Substitutions in a nanobody against a Neisseria OST-HTH/LOTUS domain-containing protein

The target was an OST-HTH/LOTUS domain-containing protein from Neisseria: MDSGSNHAAGTAPNSGIRKKTANELKCDTALMNLLREAIANCRDEDGWAPLSHVGKVINNQSSFDSRNYGYEKLGDLFRAIDIFETKLSENKSQLYVKNKRTK

The starting nanobody, numbered sequentially rather than by an antibody scheme, was: QVQLVESGGGLAQAGGSLRLSCAASGRTSSIKVVAWFRQPPGKEREFVAAGTWSRGTTYYADSVKGRFTISRDNAKNTVYLQMNSLKPEDTAVYYCAADRSEEYWGDEEIDYWGQGTQVTVSS

Predicted complex (target, then binder):
Amino acid sequence: MDSGSNHAAGTAPNSGIRKKTANELKCDTALMNLLREAIANCRDEDGWAPLSHVGKVINNQSSFDSRNYGYEKLGDLFRAIDIFETKLSENKSQLYVKNKRTK
Amino acid sequence: QVQLVESGGGLAQAGGSLRLSCAASGRTSSIKVVAWFRQPPGKEREFVAAGTWSRGTTYYADSVKGRFTISRDNAKNTVYLQMNSLKPEDTAVYYCAADRSEEYWGDEEIDYWGQGTQVTVSS
């Protein structure tokens, strides 16, 4: 029983958009402004914003989709960018994000 | 695709109990978490409970700890939510949810949702 067996390398196509690197994402000024402003709209006194609220703010203001940047989920996009910190609630029902540069 | 079907909702008295069921079908081998969410009238959908497939670890919202218990029957691909000591505040549409990741289960990141079952708790 093979728990990790694969086809020969490179034979199965990837059907998604290629993941943008952290540097490519940070150079996208419009994206960075969108993400920072969404955090600022939802953050608490310590700078932490629940991802659920950040996502709603972004979707309410734009046609944003993290998959256009190669990330299946918004949380994965935030975790890919070192400008942002993330943490999980105790019951893992919330991912929180913070802009490191705003304190 | 994965399909989730809830059942067991209905009317209960305060202090009473209900058991919800969620039957999963389709390509269920990719599921790593099953969770329950609820949407109270006029409010945003909120987390209730989750169970991981690999270890069976369970997590609960603070508002339901000690009253609700998530469990599963692996042979039937069915997850249960036992709801005891019901309160009027538990009135909501309850949704079964499933995800292909065990990292976290925020509402915005869930892969599969059921249609919901109404639970009404009268005082």
């Amino acid at each position: 029983m093979d728990s990790g067996s694969n086809h020969a390398a490179g034979t199965a196509p990837n059907s998604g958009i290629r993941k943008k690197t952290a540097n490519e994402l940070k150079c996208d000024t419009a994206l960075m402004n969108l993400l920072r402003e969404a955090i600022a709209n939802c953050r608490d006194e310590d700078g932490w914003a629940p991802l659920s609220h950040v996502g709603k703010v972004i979707n309410n203001q734009s046609s944003f989709d993290s998959r256009n940047y190669g990330y299946e989920k918004l949380g994965d996009l935030f975790r890919a960018i070192d400008i942002f910190e993330t943490k999980l609630s105790e019951n893992k029902s919330q991912l929180y994000v913070k802009n490191k540069r705003t304190k | 695709q994965v399909q989730l079907v809830e059942s067991g909702g209905g009317l209960a008295q305060a202090g009473g109990s209900l058991r919800l069921s969620c039957a999963a079908s389709g390509r269920t081998s990719s599921i790593k978490v099953v969770a329950w969410f609820r949407q109270p009238p006029g409010k945003e959908r909120e987390f209730v409970a989750a169970g991981t497939w690999s270890r069976g670890t369970t997590y609960y919202a603070d508002s339901v700890k000690g009253r609700f218990t998530i469990s599963r029957d692996n042979a039937k691909n069915t997850v249960y939510l036992q709801m005891n000591s019901l309160k009027p505040e538990d009135t909501a549409v309850y949704y079964c949810a499933a995800d292909r990741s065990e990292e976290y289960w925020g509402d915005e990141e869930i892969d599969y949702w059921g249609q919901g079952t109404q639970v009404t708790v009268s005082s």

All structures and binding outcomes were computed, and none came from measurement.

Trial 1. The swap was V to M at position 34 of the binder, a CDR1 residue with no steady target contact. Predicted binding was essentially unchanged, and the starting design remained the reference. Methionine made no steady contact either, which probably explains the tie, although binder Y104 gained packing against target R79.

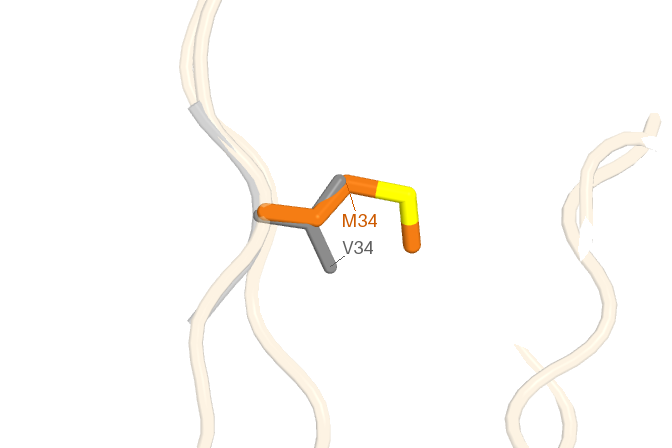
V to M at position 34, with the old side chain gray and the new one orange; target residues, blue in other close-ups, are too distant to be drawn. Dashes in these pictures mark polar contacts in a single prediction; the text goes by what most predictions agree on, which may be fewer bonds.

Trial 2. In CDR3, E to W at position 109 replaced a glutamate that lay against target L51 and K73 and hydrogen-bonded to K73 and the backbone of L74 and G75. The swap was predicted to impair binding severely. The variant could not be placed reliably on the target. Carboxylates suit the exposed backbone amides at the start of a helix, a role that bulky tryptophan probably could not fill.

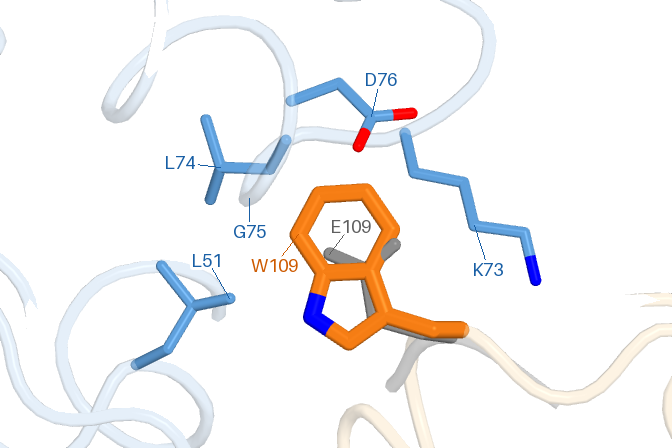
E to W at position 109, overlaid on the reference pose beside target L51, K73, L74 and G75.

Trial 3. Three swaps were combined: Y to P at position 59, E to Q at position 109 and D to E at position 111. Binder Y59, in CDR2, had touched target N91 and K92, E109 had bonded to the target backbone, and D111 had formed a salt bridge with target K73. The variant was a much poorer predicted binder, with an uncertain pose. Lost aromatic packing, lost charge or a displaced salt bridge could each have contributed.

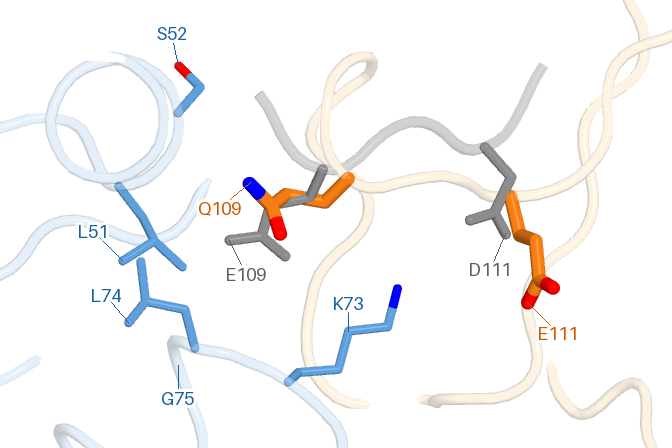
E to Q at position 109 and D to E at position 111, near target L51, K73, L74 and G75.

Trial 4. S to F at position 29 in CDR1 accompanied E to Y at position 103 in CDR3. S29 had no steady contact, while E103 had paired with target R79 but sat near the like charge of target D76. This design was a better predicted binder and became the reference. Y103 packed against target R79 and L88, and F29 made no steady contact. Binder Y104 also gained target S93, while E109 lost target L51. Relieved repulsion and aromatic packing are plausible reasons, though neither swap was tested alone.

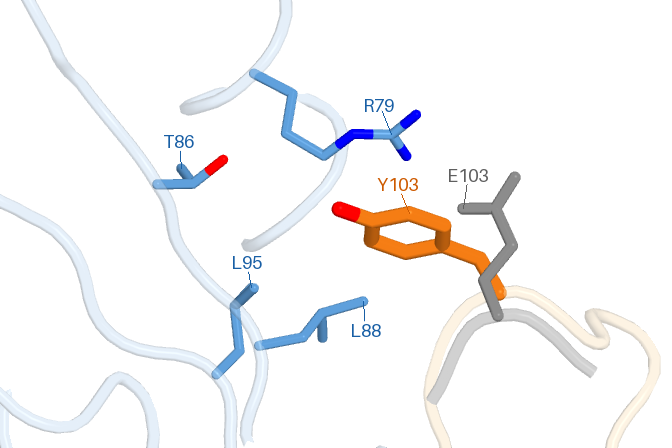
E to Y at position 103, with target R79, T86, L88 and L95.

Trial 5. Y to M at position 103 removed the ring resting on target R79 and L88. It was predicted to impair binding, so tyrosine stayed. Methionine only grazed target L88 and K92, and binder Y104 lost its contact with target S93. A flat ring appeared to cover this surface better than a flexible chain.

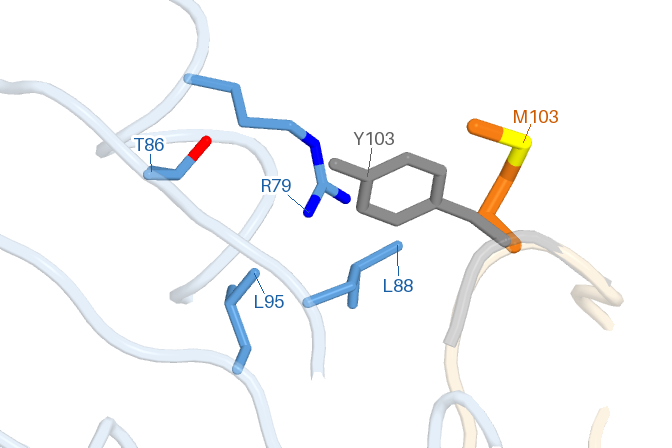
Y to M at position 103, with target R79, T86, L88 and L95.

Trial 6. The swaps were F to S at position 29, G to T at position 56 in CDR2 and E to Y at position 108 in CDR3. Of the old residues, only E108 had a steady contact, with target S52. The result was a far poorer predicted binder. No dependable pose emerged, and this trial could not separate the three effects.

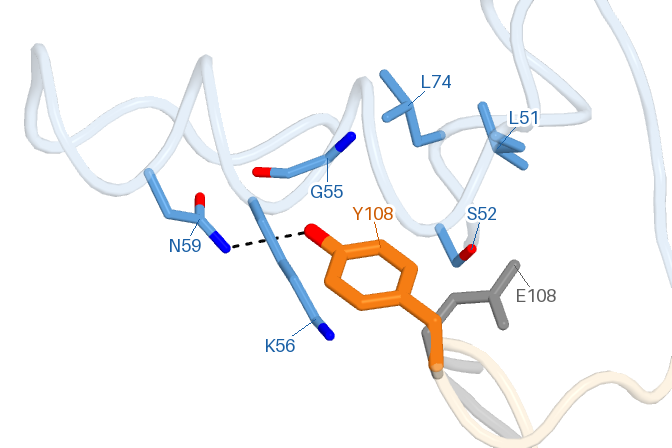
E to Y at position 108, near target L51, S52, G55 and K56.

Trial 7. E to Y at position 108 was next made alone, again replacing the residue against target S52. A large impairment of binding was predicted, and the pose was unresolved. This swap was therefore sufficient for a loss like the preceding one, perhaps because the site had too little room for a ring.

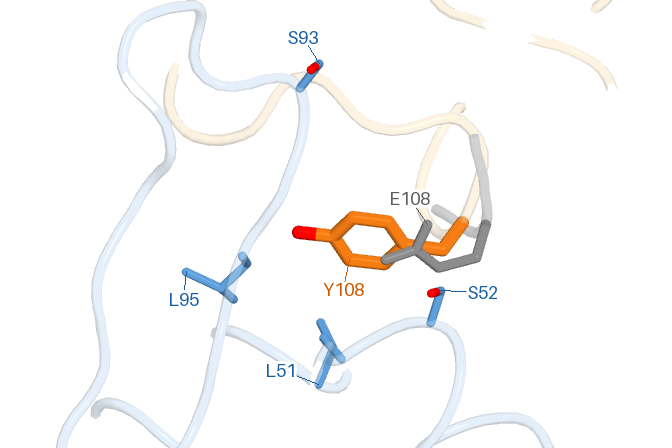
E to Y at position 108, overlaid on the reference pose beside target L51, S52, S93 and L95.

Trial 8. R to Y at position 100 was paired with E to N at position 109, both in CDR3. R100 had formed a salt bridge with target E72, and E109 had engaged target K73, L74 and G75. Together the swaps were predicted to impair binding greatly. The new contacts could not be established. Tyrosine cannot keep the salt bridge, and the shorter, neutral asparagine may have missed the target backbone.

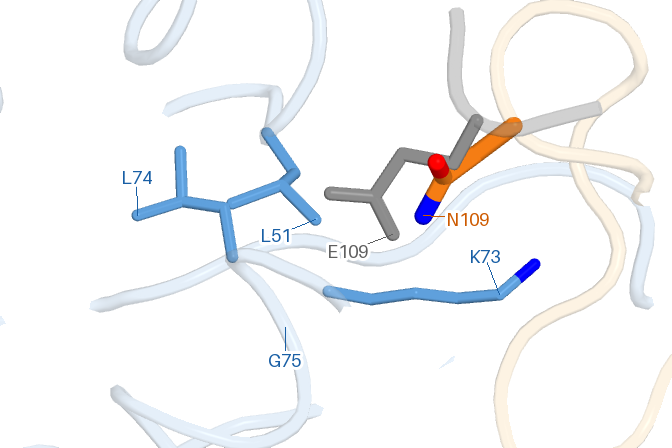
E to N at position 109, with target L51, K73, L74 and G75.

Trial 9. This trial joined R to Y at position 100, Y to F at position 103 and E to L at position 108. Their target partners had been E72, the R79 and L88 patch, and S52, respectively. The variant was a poorer predicted binder and lacked a reliable pose. Each swap removed a charge or hydroxyl, but which loss mattered was unclear.

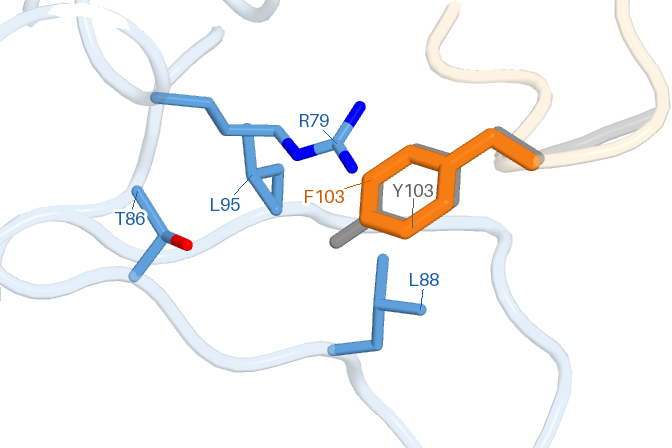
Y to F at position 103, with target R79, T86, L88 and L95.

Trial 10. CDR3 received D to G at position 99 and W to Q at position 105. D99 had formed a salt bridge with target K73, and W105 had packed and hydrogen-bonded along the target loop from N91 to S93. The design was a far better predicted binder and became the reference. In a shifted pose, Q105 lay against target G75, R79 and L95 and hydrogen-bonded to D76 and R79, while G99 had no steady contact. Binder F47 traded target N91 and S93 for K92, binder Y59 traded target N91 for L88, and binder D62 gained a salt bridge to target K92. An amide both donates and accepts hydrogen bonds, which probably suited the neighboring acid and base. Glycine may also have let CDR3 rearrange, so credit belonged to the pair.

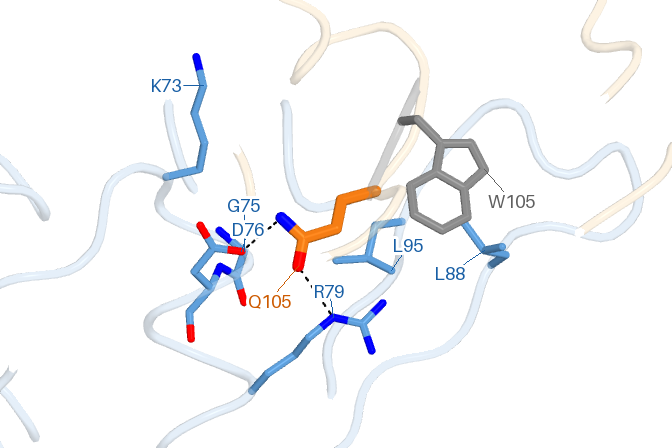
W to Q at position 105, with the old binder overlaid on the new pose near target G75, D76, R79 and L95.

Trial 11. The swaps were E to Y at position 102, G to S at position 106 and D to G at position 107. E102 had contacted target K19 and D76, G106 had skimmed target L88 and K92 to L95, and D107 had shared a backbone hydrogen bond with target S93. The combination was predicted to impair binding sharply, and no trustworthy pose was found. Moving a glycine may have reshaped CDR3, although the loss of the E102 contacts was another possible cause.

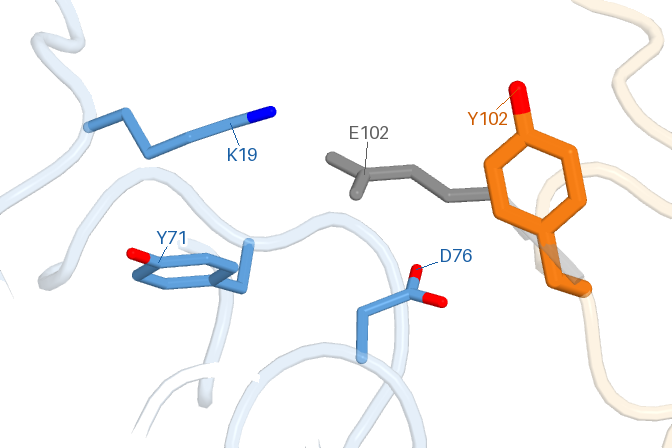
E to Y at position 102, overlaid on the reference pose beside target K19, Y71 and D76.

Trial 12. W to R at position 53 in CDR2 came with Q to Y at position 105 and E to Y at position 108. W53 had no steady contact, Q105 had bonded to target D76 and R79, and E108 had touched target S52. A much poorer predicted binder resulted, with no clear placement. Y108 had already been unfavorable alone, and removing the amide may have added to the loss.

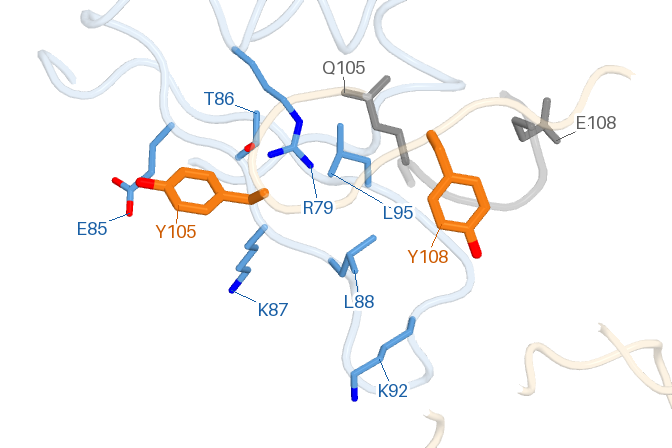
Q to Y at position 105 and E to Y at position 108, overlaid on the reference pose near target R79, L88, K92 and L95.

Trial 13. Two CDR2 swaps, T to I at position 52 and T to I at position 57, accompanied D to E at position 107. Neither threonine had a steady contact, whereas D107 had bonded to the backbone of target S93. The set was predicted to improve binding and was carried forward. E107 kept the backbone bond, and neither isoleucine engaged the target steadily. Binder S101 gained a hydrogen bond to target D76, and Y59 gained packing on target K92, while E102 lost its bonds to target K19 and D76. The benefit seemed indirect and could not be assigned to one swap.

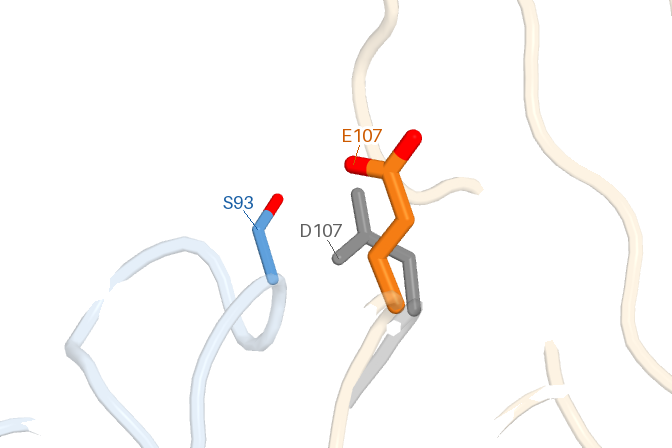
D to E at position 107, beside target S93.

Trial 14. Y to W at position 103 and Q to V at position 105 altered two residues that touched target R79, with Q105 also contacting target G75, D76 and L95. This variant was a far poorer predicted binder. Its pose was uncertain. Valine could not supply the amide's hydrogen bonds, a likely cost, but the larger ring might also have fitted badly.

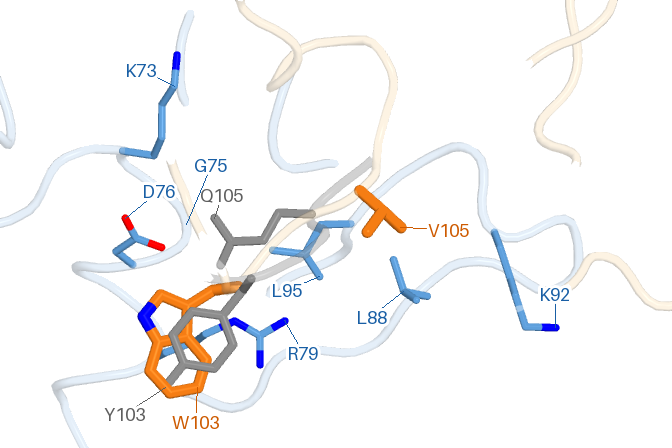
Y to W at position 103 and Q to V at position 105, overlaid on the reference pose near target D76, R79, L88 and L95.

Trial 15. S to Y at position 101 replaced a serine that rested on target K73 and hydrogen-bonded to target D76. On its own, the swap was predicted to impair binding heavily, leaving no credible pose. Tyrosine carries its hydroxyl much farther out and probably could not fit the same site.

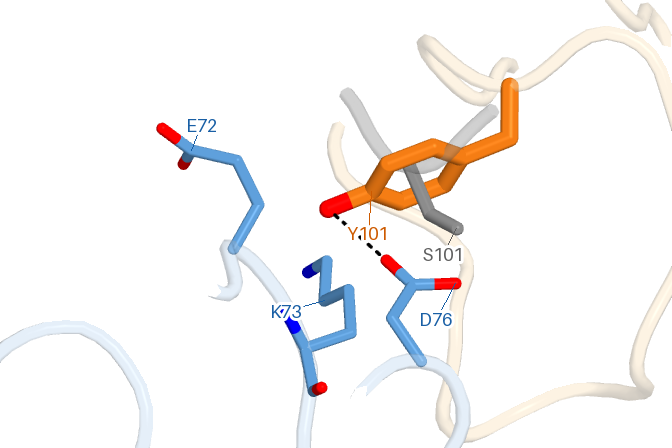
S to Y at position 101, with target E72, K73 and D76.

Trial 16. E to S at position 108 shortened the side chain against target S52. The design was a better predicted binder and became the reference. S108 retained that contact, binder F47 gained a backbone hydrogen bond with target S93, and binder D111 gained packing on target K73. Taken with the tyrosine result, this suggested that a small residue here let neighboring contacts settle more closely.

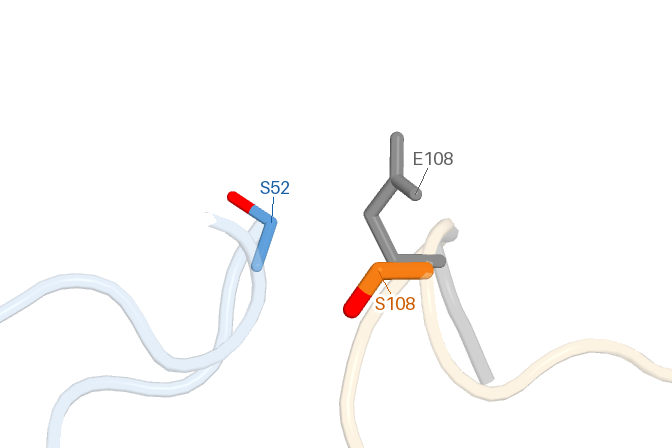
E to S at position 108, beside target S52.

Trial 17. The swaps were R to F at position 100, G to D at position 106 and D to L at position 111. R100 had paired with target E72, though near the positive R67 and K73. G106 had brushed the target around S93, and D111 had paired with target K73. Binding was predicted to be greatly impaired, and the variant had no reliable placement. Removing two salt bridges or crowding the glycine site could explain this.

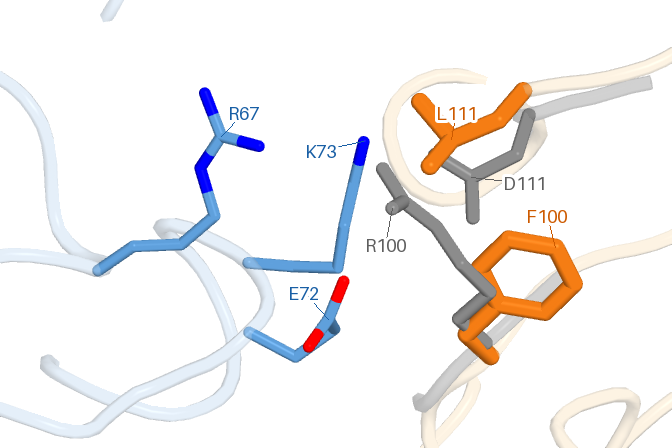
R to F at position 100 and D to L at position 111, overlaid on the reference pose near target R67, E72 and K73.

Trial 18. Y to F at position 59 was combined with E to F at position 109. Y59 had covered target L88 and K92, while E109 had touched target L51 and K73 and bonded to the G75 backbone. The pair gave a much poorer predicted binder whose contacts were unresolved. Loss of the carboxylate was the likelier cause, given the earlier results at position 109, but was not isolated here.

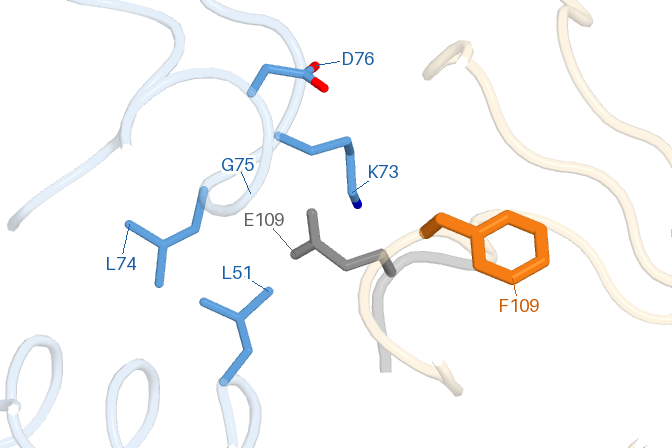
E to F at position 109, overlaid on the reference pose beside target L51, K73, L74 and G75.

Trial 19. Y to R at position 104 replaced a CDR3 tyrosine that packed against target L88 and hydrogen-bonded to the backbone of target K92. The swap was predicted to impair binding severely. No firm pose was obtained, but a positive side chain was probably ill suited to a nonpolar patch bordered by lysine.

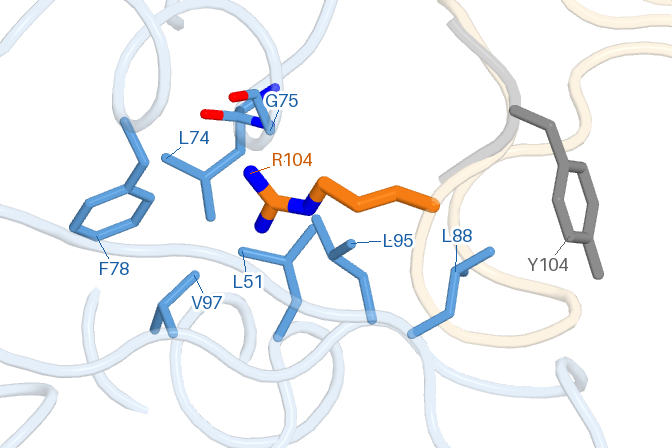
Y to R at position 104, overlaid on the reference pose near target L51, F78, L88 and L95.

The best design came from trial 16, retained the swaps of trials 4, 10 and 13, and was a far better predicted binder than the start, with a confidently modelled interface: QVQLVESGGGLAQAGGSLRLSCAASGRTFSIKVVAWFRQPPGKEREFVAAGIWSRGITYYADSVKGRFTISRDNAKNTVYLQMNSLKPEDTAVYYCAAGRSEYYQGESEIDYWGQGTQVTVSS

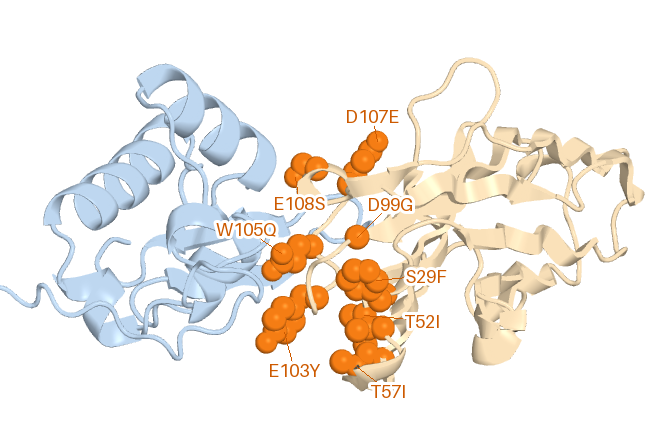
The final complex, with the target pale blue, the binder pale orange and side chains that differ from the start as orange spheres.

The predictions favored an interface carried mainly by CDR3, with polar side chains facing the target from E72 to R79. Binder E109 supplied a carboxylate to the target G75 backbone, and every variant lacking it was a far poorer predicted binder. Binder R100 and D111 complemented the charges of target E72 and K73. A small hydroxyl at binder position 101 reached target D76, and an amide at 105, introduced together with G99, linked target D76 and R79.

Around target R79, L88 and the K92 to S93 loop, the predictions favored aromatic packing from binder Y103, Y104, Y59 and framework F47, supported by the backbone of E107. Opposite target S52, they favored a small serine at binder position 108. The clearest swaps to avoid, each unfavorable alone, were to tyrosine at 101 or 108, methionine at 103, arginine at 104 and tryptophan at 109. Replacing binder R100, Q105, G106 or D111 was also disfavored, although that evidence came only from combined swaps.